Interviewer: The target is a tetratricopeptide repeat protein from Beauveria: MPYFKMPAYFKKPDYRDWPEEQQLRWCDNQIQLIDAALEAEDYLTALHFCDVALERIGYWPRYSFYIKLLYIYKSRACRCLGRDAEAAVWYKRAKIEYDRENRGE

The starting binder is a nanobody: QVQLQESGGGLVQAGGSLRLSCAASGSSEGFDFMGWYRQAPGKLRELVAAIIDDEFILYADSVKGRFTISRDNAKNTVYLQMNSLKAEDTAVYYCNAWKLRPGGSGQYWGQGTQVTVSS

Structure prediction before any mutation:
Amino acid sequence: MPYFKMPAYFKKPDYRDWPEEQQLRWCDNQIQLIDAALEAEDYLTALHFCDVALERIGYWPRYSFYIKLLYIYKSRACRCLGRDAEAAVWYKRAKIEYDRENRGE
Amino acid sequence: QVQLQESGGGLVQAGGSLRLSCAASGSSEGFDFMGWYRQAPGKLRELVAAIIDDEFILYADSVKGRFTISRDNAKNTVYLQMNSLKAEDTAVYYCNAWKLRPGGSGQYWGQGTQVTVSS
């Protein structure tokens, strides 16, 4: 194969370098997967998809809409599992992010 | 049984406005989550706006500043005021509502209302 010198913009995982439109489309798809898990009352799967989404979003510009929604979904899934203390932690995190966005930070 | 009925969709010129309504019936209690999704042909369904626990009001970035979600708890009704409409807002809009219950949740969808924005 011909030798190809990788430009600097190819040195990271593809998803970290996705354009904003693709990042947001991926987020929408993840919300659909979580919605489906919640509808099926599969709260462990919903929590797993929330965690996958939060990890990946951490490499992108701060998308407060998705971050807040994922925290709220984690809180609700935890409550449905009877994990009330854990649910309260995620609810508090959602409130902190909501208040941060409303202050313009 | 619980039913969600959307209304207010239609054909509108770009720059125009529409107000969607979603009335919930068959439940004596309110919902913890009420919101609007939309799906354009060939695209995935996306969350547009939601009111959660009467505390969080969320908007997708694509509609923030143009759309306003509001709720009348006495009527179990949620509204979406859509201003400055664009061609890319063309989609079927679905009302979604759900309520947490011990051991599960009751999640409900409307049948959808078409919004078509012409140039």

Where do they meet?

Designer: On a mostly helical face of the target. The binder's CDR2 lies against target F65, L69, I72, Y91 and Y98, its CDR3 reaches target L38, Y73 and R76, and framework residues add contacts. Numbering is sequential along each chain, rather than by an antibody scheme. Every structure here, and every gain, loss or tie, is computed rather than measured. Each trial edits the best design so far, the parent sequence.

Interviewer: Is the I52V variant a stronger binder than the parent sequence, or a weaker one?

Designer: A weaker one, by prediction. In CDR2, isoleucine rests against target I72. Valine, one carbon smaller, meets target Y91 instead, so losing the I72 contact may be the cost in this setting.

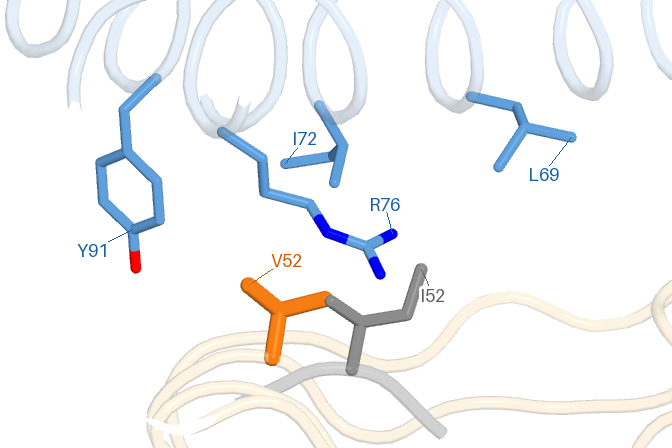
I52V near target L69, I72, R76 and Y91, with the old side chain gray, the new one orange and target residues blue. Dashes in these pictures mark polar contacts in a single prediction; some don't hold up in repeat predictions, and the text doesn't count them.

Interviewer: What is the expected affinity change for R101D?

Designer: None to speak of. This CDR3 arginine only grazes target C80, and aspartate finds no lasting partner. Binder E55 stops packing against target Y91, and binder I57 loses its backbone hydrogen bond to target Y98, so those contacts appear dispensable.

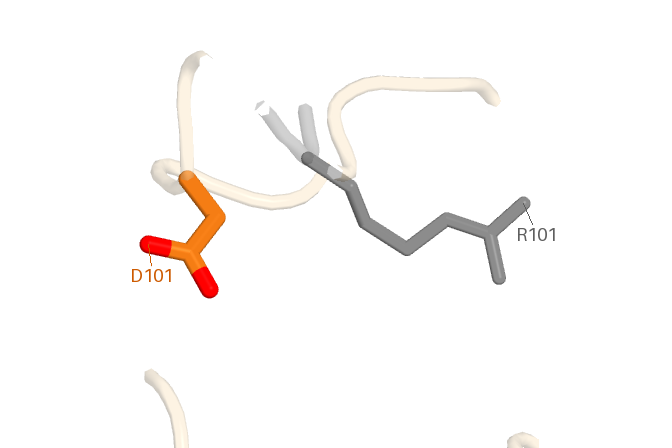
R101D, with no target residue close enough to draw.

Interviewer: Will F56L with L58P let the binder engage the target more strongly?

Designer: No, far less strongly, according to the prediction. Both original CDR2 side chains nestle around target Y98, and the variant cannot be placed reliably. Proline may distort the backbone, but this trial cannot separate the edits.

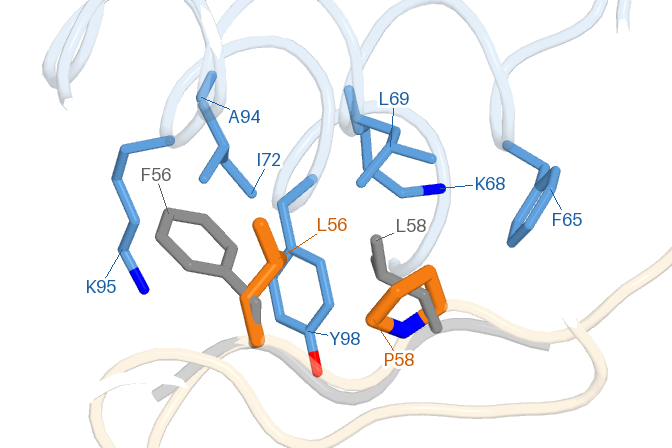
F56L and L58P laid onto the earlier pose, beside target F65, K68, L69, I72, K95 and Y98.

Interviewer: Would ordering W98E give me a better binder than I have now?

Designer: No, it is predicted to be far worse. The CDR3 tryptophan covers target L38 and Y73, whereas glutamate forms a salt bridge with target R76. That apparently cannot repay the lost packing, and an acid may be unwelcome near target D35.

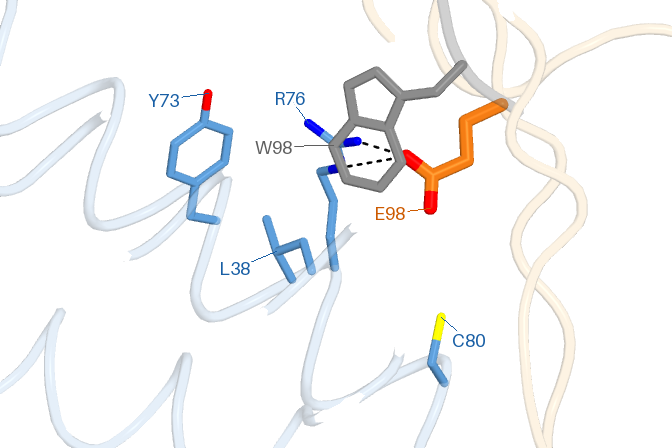
W98E with target L38, Y73, R76 and C80.

Interviewer: Does I52Y improve binding?

Designer: No, it makes predicted binding much worse. Tyrosine gives up the contact with target I72 and only brushes target Y91, which also loses its hydrogen bond to binder E55. The ring is probably too bulky for this space.

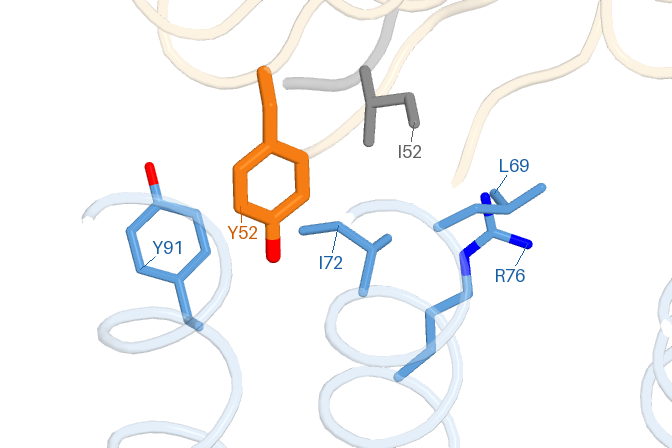
I52Y with target L69, I72, R76 and Y91.

Interviewer: How does D32L with E55N look for binding?

Designer: Poor; modelled binding deteriorates. In CDR1, position 32 loses its backbone hydrogen bond to target R76. In CDR2, asparagine keeps the hydrogen bond to target Y91 but, being uncharged, loses the salt bridge to target K95. Either edit could be responsible.

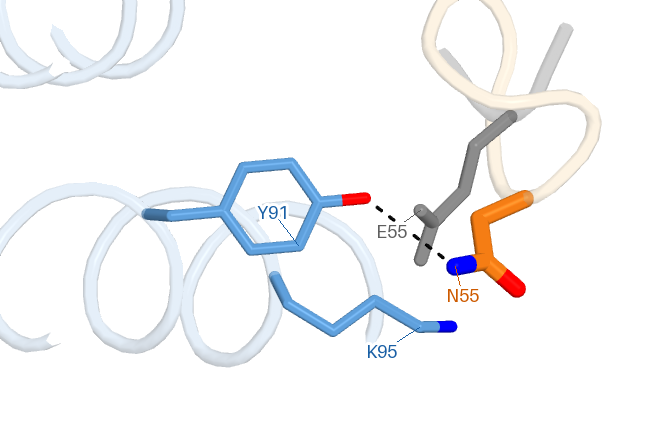
E55N with target Y91 and K95.

Interviewer: Which better describes F56Y, stronger or weaker than the parent sequence?

Designer: Far weaker, as computed. Phenylalanine fits among target I72, Y91, A94, K95 and Y98, while the tyrosine variant has no dependable binding arrangement. The added hydroxyl may lack room or a polar partner.

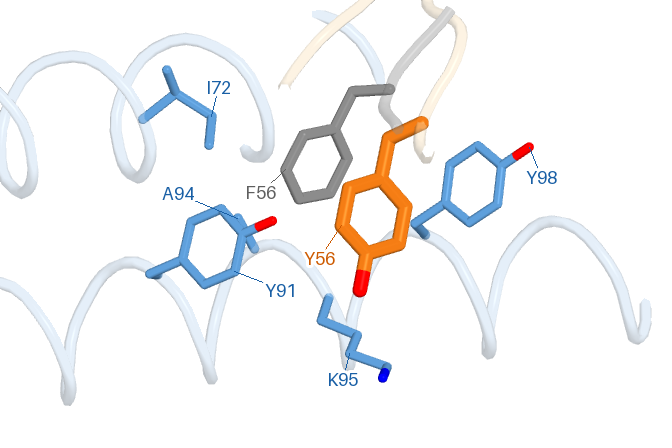
F56Y with target I72, Y91, A94, K95 and Y98.

Interviewer: What affinity change is expected for L100D?

Designer: Essentially none. The CDR3 leucine leans on target R76, while aspartate forms salt bridges with both target R76 and R79. Pairing charges means stripping water from them, which may cancel the benefit.

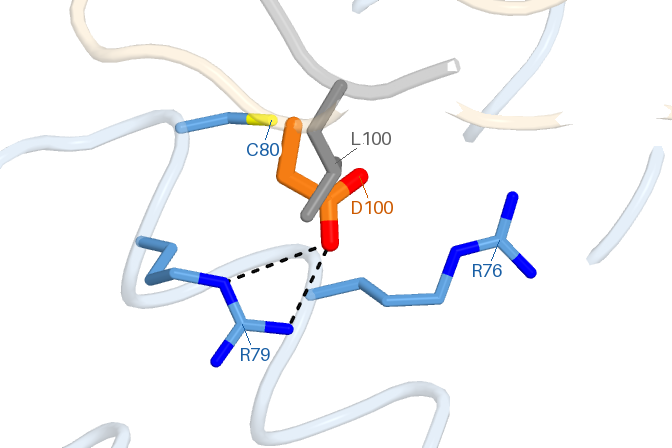
L100D with target R76, R79 and C80.

Interviewer: Will F56L with Y59F make the binder hold more strongly?

Designer: No, about as strongly in the prediction. Leucine keeps target Y91, K95 and Y98 but no longer reaches I72 or A94. Position 59, also in CDR2, only skims target F65 with either ring.

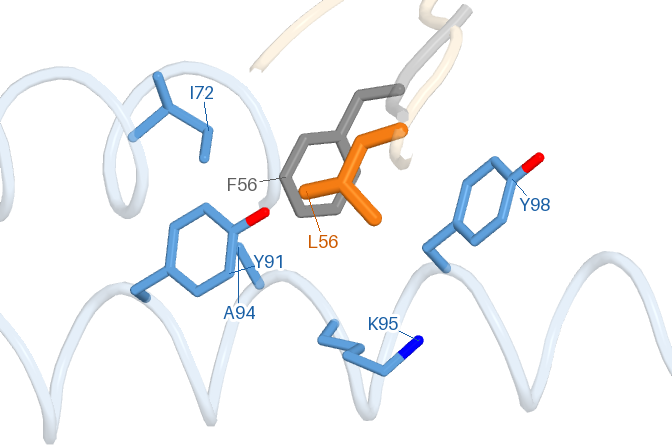
F56L with target I72, Y91, A94, K95 and Y98.

Interviewer: Would L58G give me a better binder?

Designer: No, a far worse one is predicted. Leucine lies across target F65, K68, L69 and Y98, and glycine retains only a faint touch on F65. Removing the side chain probably leaves a hydrophobic gap and loosens the backbone.

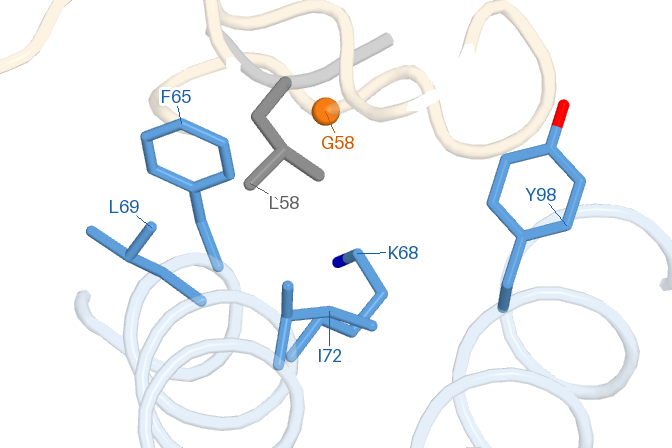
L58G with target F65, K68, L69, I72 and Y98.

Interviewer: Does F33Y with G104A improve binding?

Designer: No, it makes computed binding worse. In CDR1, phenylalanine scarcely meets target Y73 and R76, while tyrosine settles against R76. In CDR3, alanine loses glycine's light contacts with target E41, Y43 and C80. These small shifts don't clearly explain the decline.

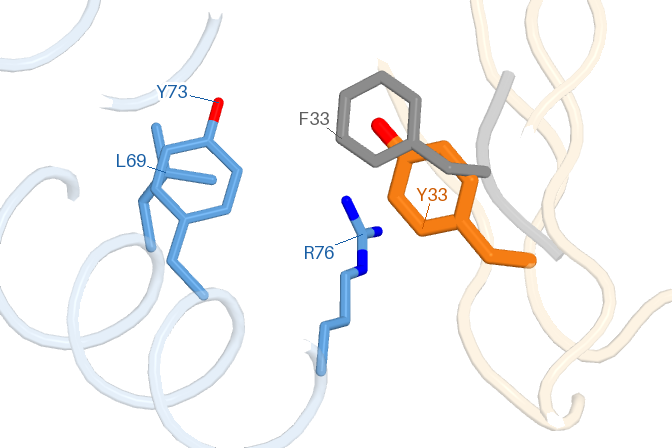
F33Y with target L69, Y73 and R76.

Interviewer: How does F56L look on its own?

Designer: Unremarkable, with predicted binding unchanged. Leucine again lets go of target I72 and A94 but holds Y91, K95 and Y98, so a smaller hydrophobic group seems sufficient. That points to L58P as the likely problem in the earlier pair.

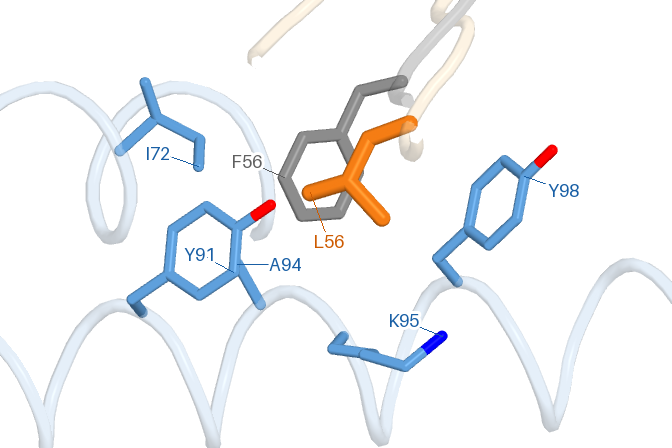
F56L with target I72, Y91, A94, K95 and Y98.

Interviewer: Is the I52R variant a stronger binder or a weaker one?

Designer: A far weaker one, by prediction. Isoleucine sits against target I72, but with arginine the binder finds no convincing position on the target. A long, charged side chain probably cannot be accommodated in this hydrophobic spot. The parent sequence is still the starting design.

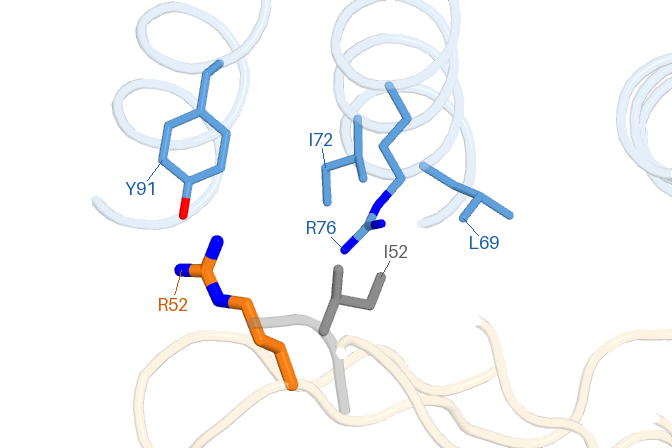
I52R laid onto the earlier pose, beside target L69, I72, R76 and Y91.

Interviewer: What is the expected affinity change for I52V with L100G?

Designer: An increase, and this variant becomes the parent sequence. This time valine keeps the contact with target I72, which binder L58 also reaches. Glycine gives up leucine's packing against target R76 and grazes R79 and C80. Binder W98 shifts from target L38 and Y73 to I72 and R76. Since I52V alone fares worse, L100G or the combination seems responsible, perhaps by letting CDR3 resettle.

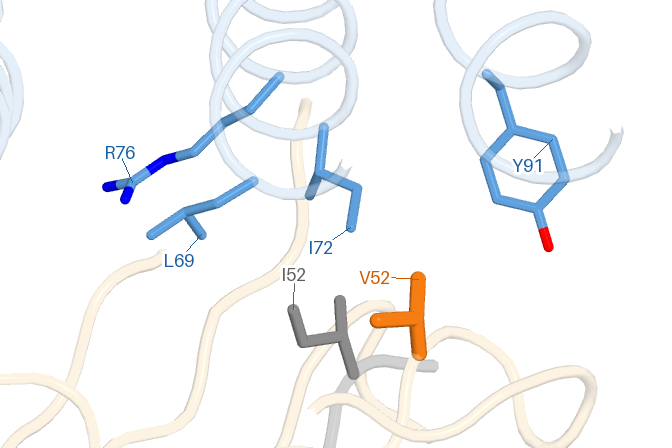
I52V with target L69, I72, R76 and Y91.

Interviewer: Will W98K let the binder engage the target more strongly?

Designer: Yes, more strongly in the prediction, and the edit is carried forward. Lysine trades tryptophan's contacts with target I72 and R76 for a salt bridge to target D35, and binder Y37 regains a hydrogen bond to that same aspartate. A positive charge seems to suit this acidic neighbour. That also fits the poor result for glutamate here, although that edit is made on a different parent sequence.

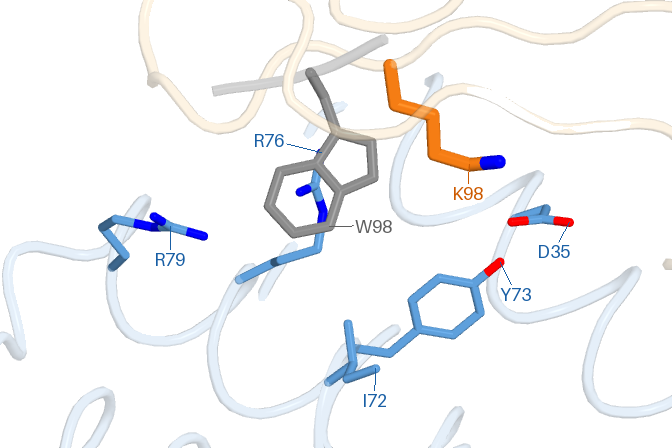
W98K with target D35, I72, Y73, R76 and R79.

Interviewer: Would ordering G100F give me a better binder than I have now?

Designer: Yes, a better one is predicted, and it becomes the parent sequence. Glycine offers a backbone hydrogen bond to target R79, whereas phenylalanine spreads over target L38, Y73 and R76. The ring probably helps by covering L38 and Y73, the surface that binder W98 occupies in the starting design. Binder D53 also gains a salt bridge with target R76, and binder S105 a backbone hydrogen bond to target E41.

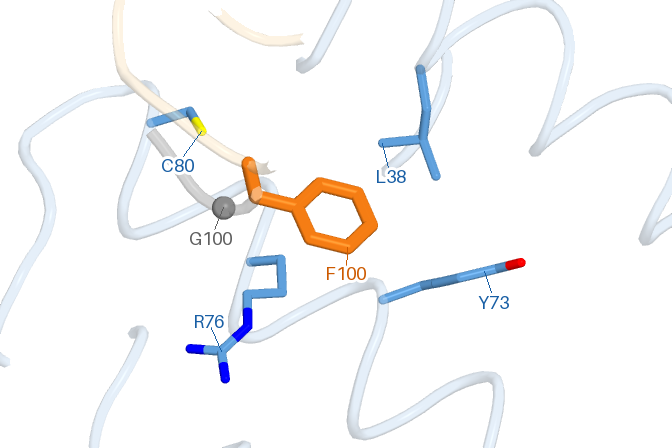
G100F with target L38, Y73, R76 and C80.

Interviewer: Does E55D with R101S improve binding?

Designer: No, it is computed to be roughly neutral, so the parent sequence stays. The shorter aspartate keeps the hydrogen bond to target Y91 but loses the salt bridge to target K95. Serine, like arginine, only brushes target C80. Binder D32 picks up a salt bridge with target R79, which may offset the loss, or the K95 pairing may simply matter little.

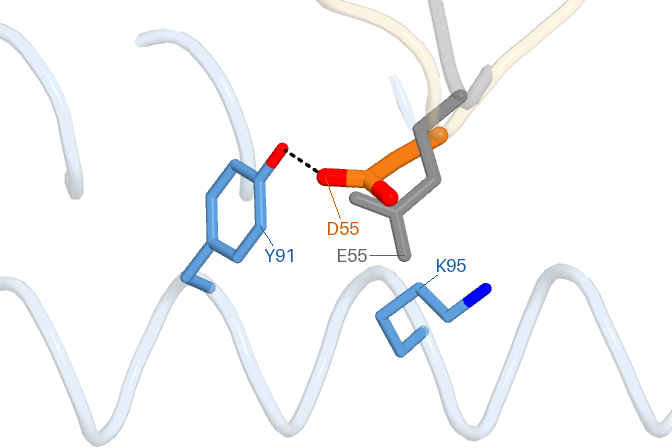
E55D with target Y91 and K95.

Interviewer: How does F56L with F100L look for binding?

Designer: Unremarkable; predicted binding is about the same, and neither edit is kept. Leucine at 56 retains all of phenylalanine's partners except target A94. Leucine at 100 holds target L38 and R76, loses Y73 and adds a backbone hydrogen bond to R79. A hydrophobic side chain without a ring appears adequate at both positions.

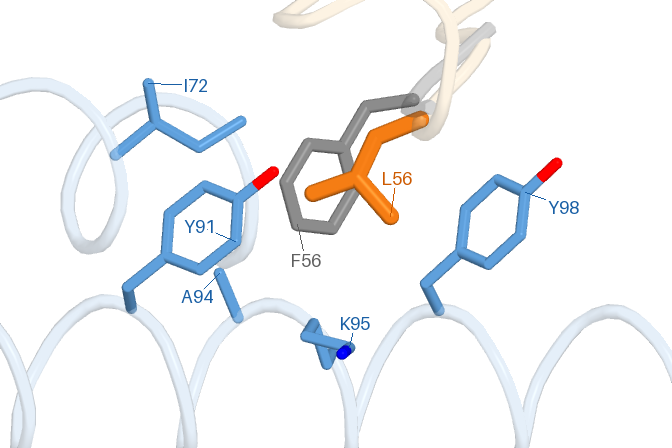
F56L with target I72, Y91, A94, K95 and Y98.

Interviewer: Which design comes out best overall?

Designer: The one carrying I52V, W98K and L100F relative to the start, with position 100 reached by way of glycine. It is predicted to bind far better than the starting design, and its interface is modelled with confidence. Its sequence is: QVQLQESGGGLVQAGGSLRLSCAASGSSEGFDFMGWYRQAPGKLRELVAAIVDDEFILYADSVKGRFTISRDNAKNTVYLQMNSLKAEDTAVYYCNAKKFRPGGSGQYWGQGTQVTVSS

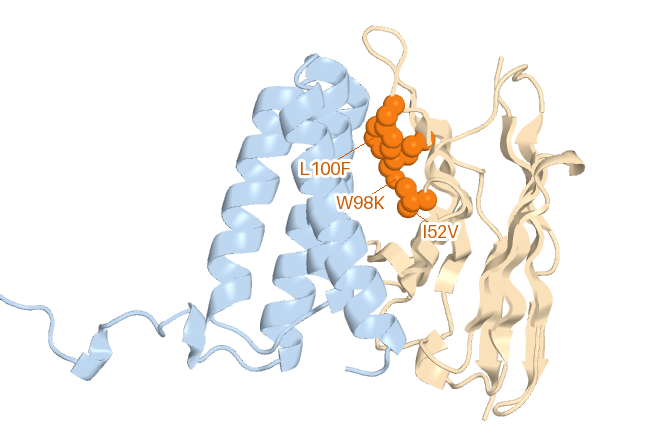
The whole final complex, with the target pale blue, the binder pale orange, and binder V52, K98 and F100 as orange spheres.

Interviewer: So what does this target want from a binder?

Designer: The predictions favor a hydrophobic CDR2 against the patch formed by target F65, L69, I72, Y91 and Y98. Binder position 58 does well with leucine, and position 56 takes phenylalanine or leucine. Position 52 suits a compact, branched side chain that stays on target I72: isoleucine in the starting design, or valine alongside the altered CDR3.

In CDR3, they favor lysine at 98 to pair with target D35, together with a hydrophobic residue at 100 against target L38 and R76. Polar contacts surround these, including binder Y37 with target D35, binder D53 with target R76 and binder K64 with target E101, though no trial changes those binder residues. Binder position 101 appears tolerant.

The predictions argue against tyrosine or arginine at binder position 52, tyrosine at 56, glycine and probably proline at 58, and glutamate at 98. They also caution against counting on a new salt bridge alone, since acids placed next to target R76 bring no computed gain.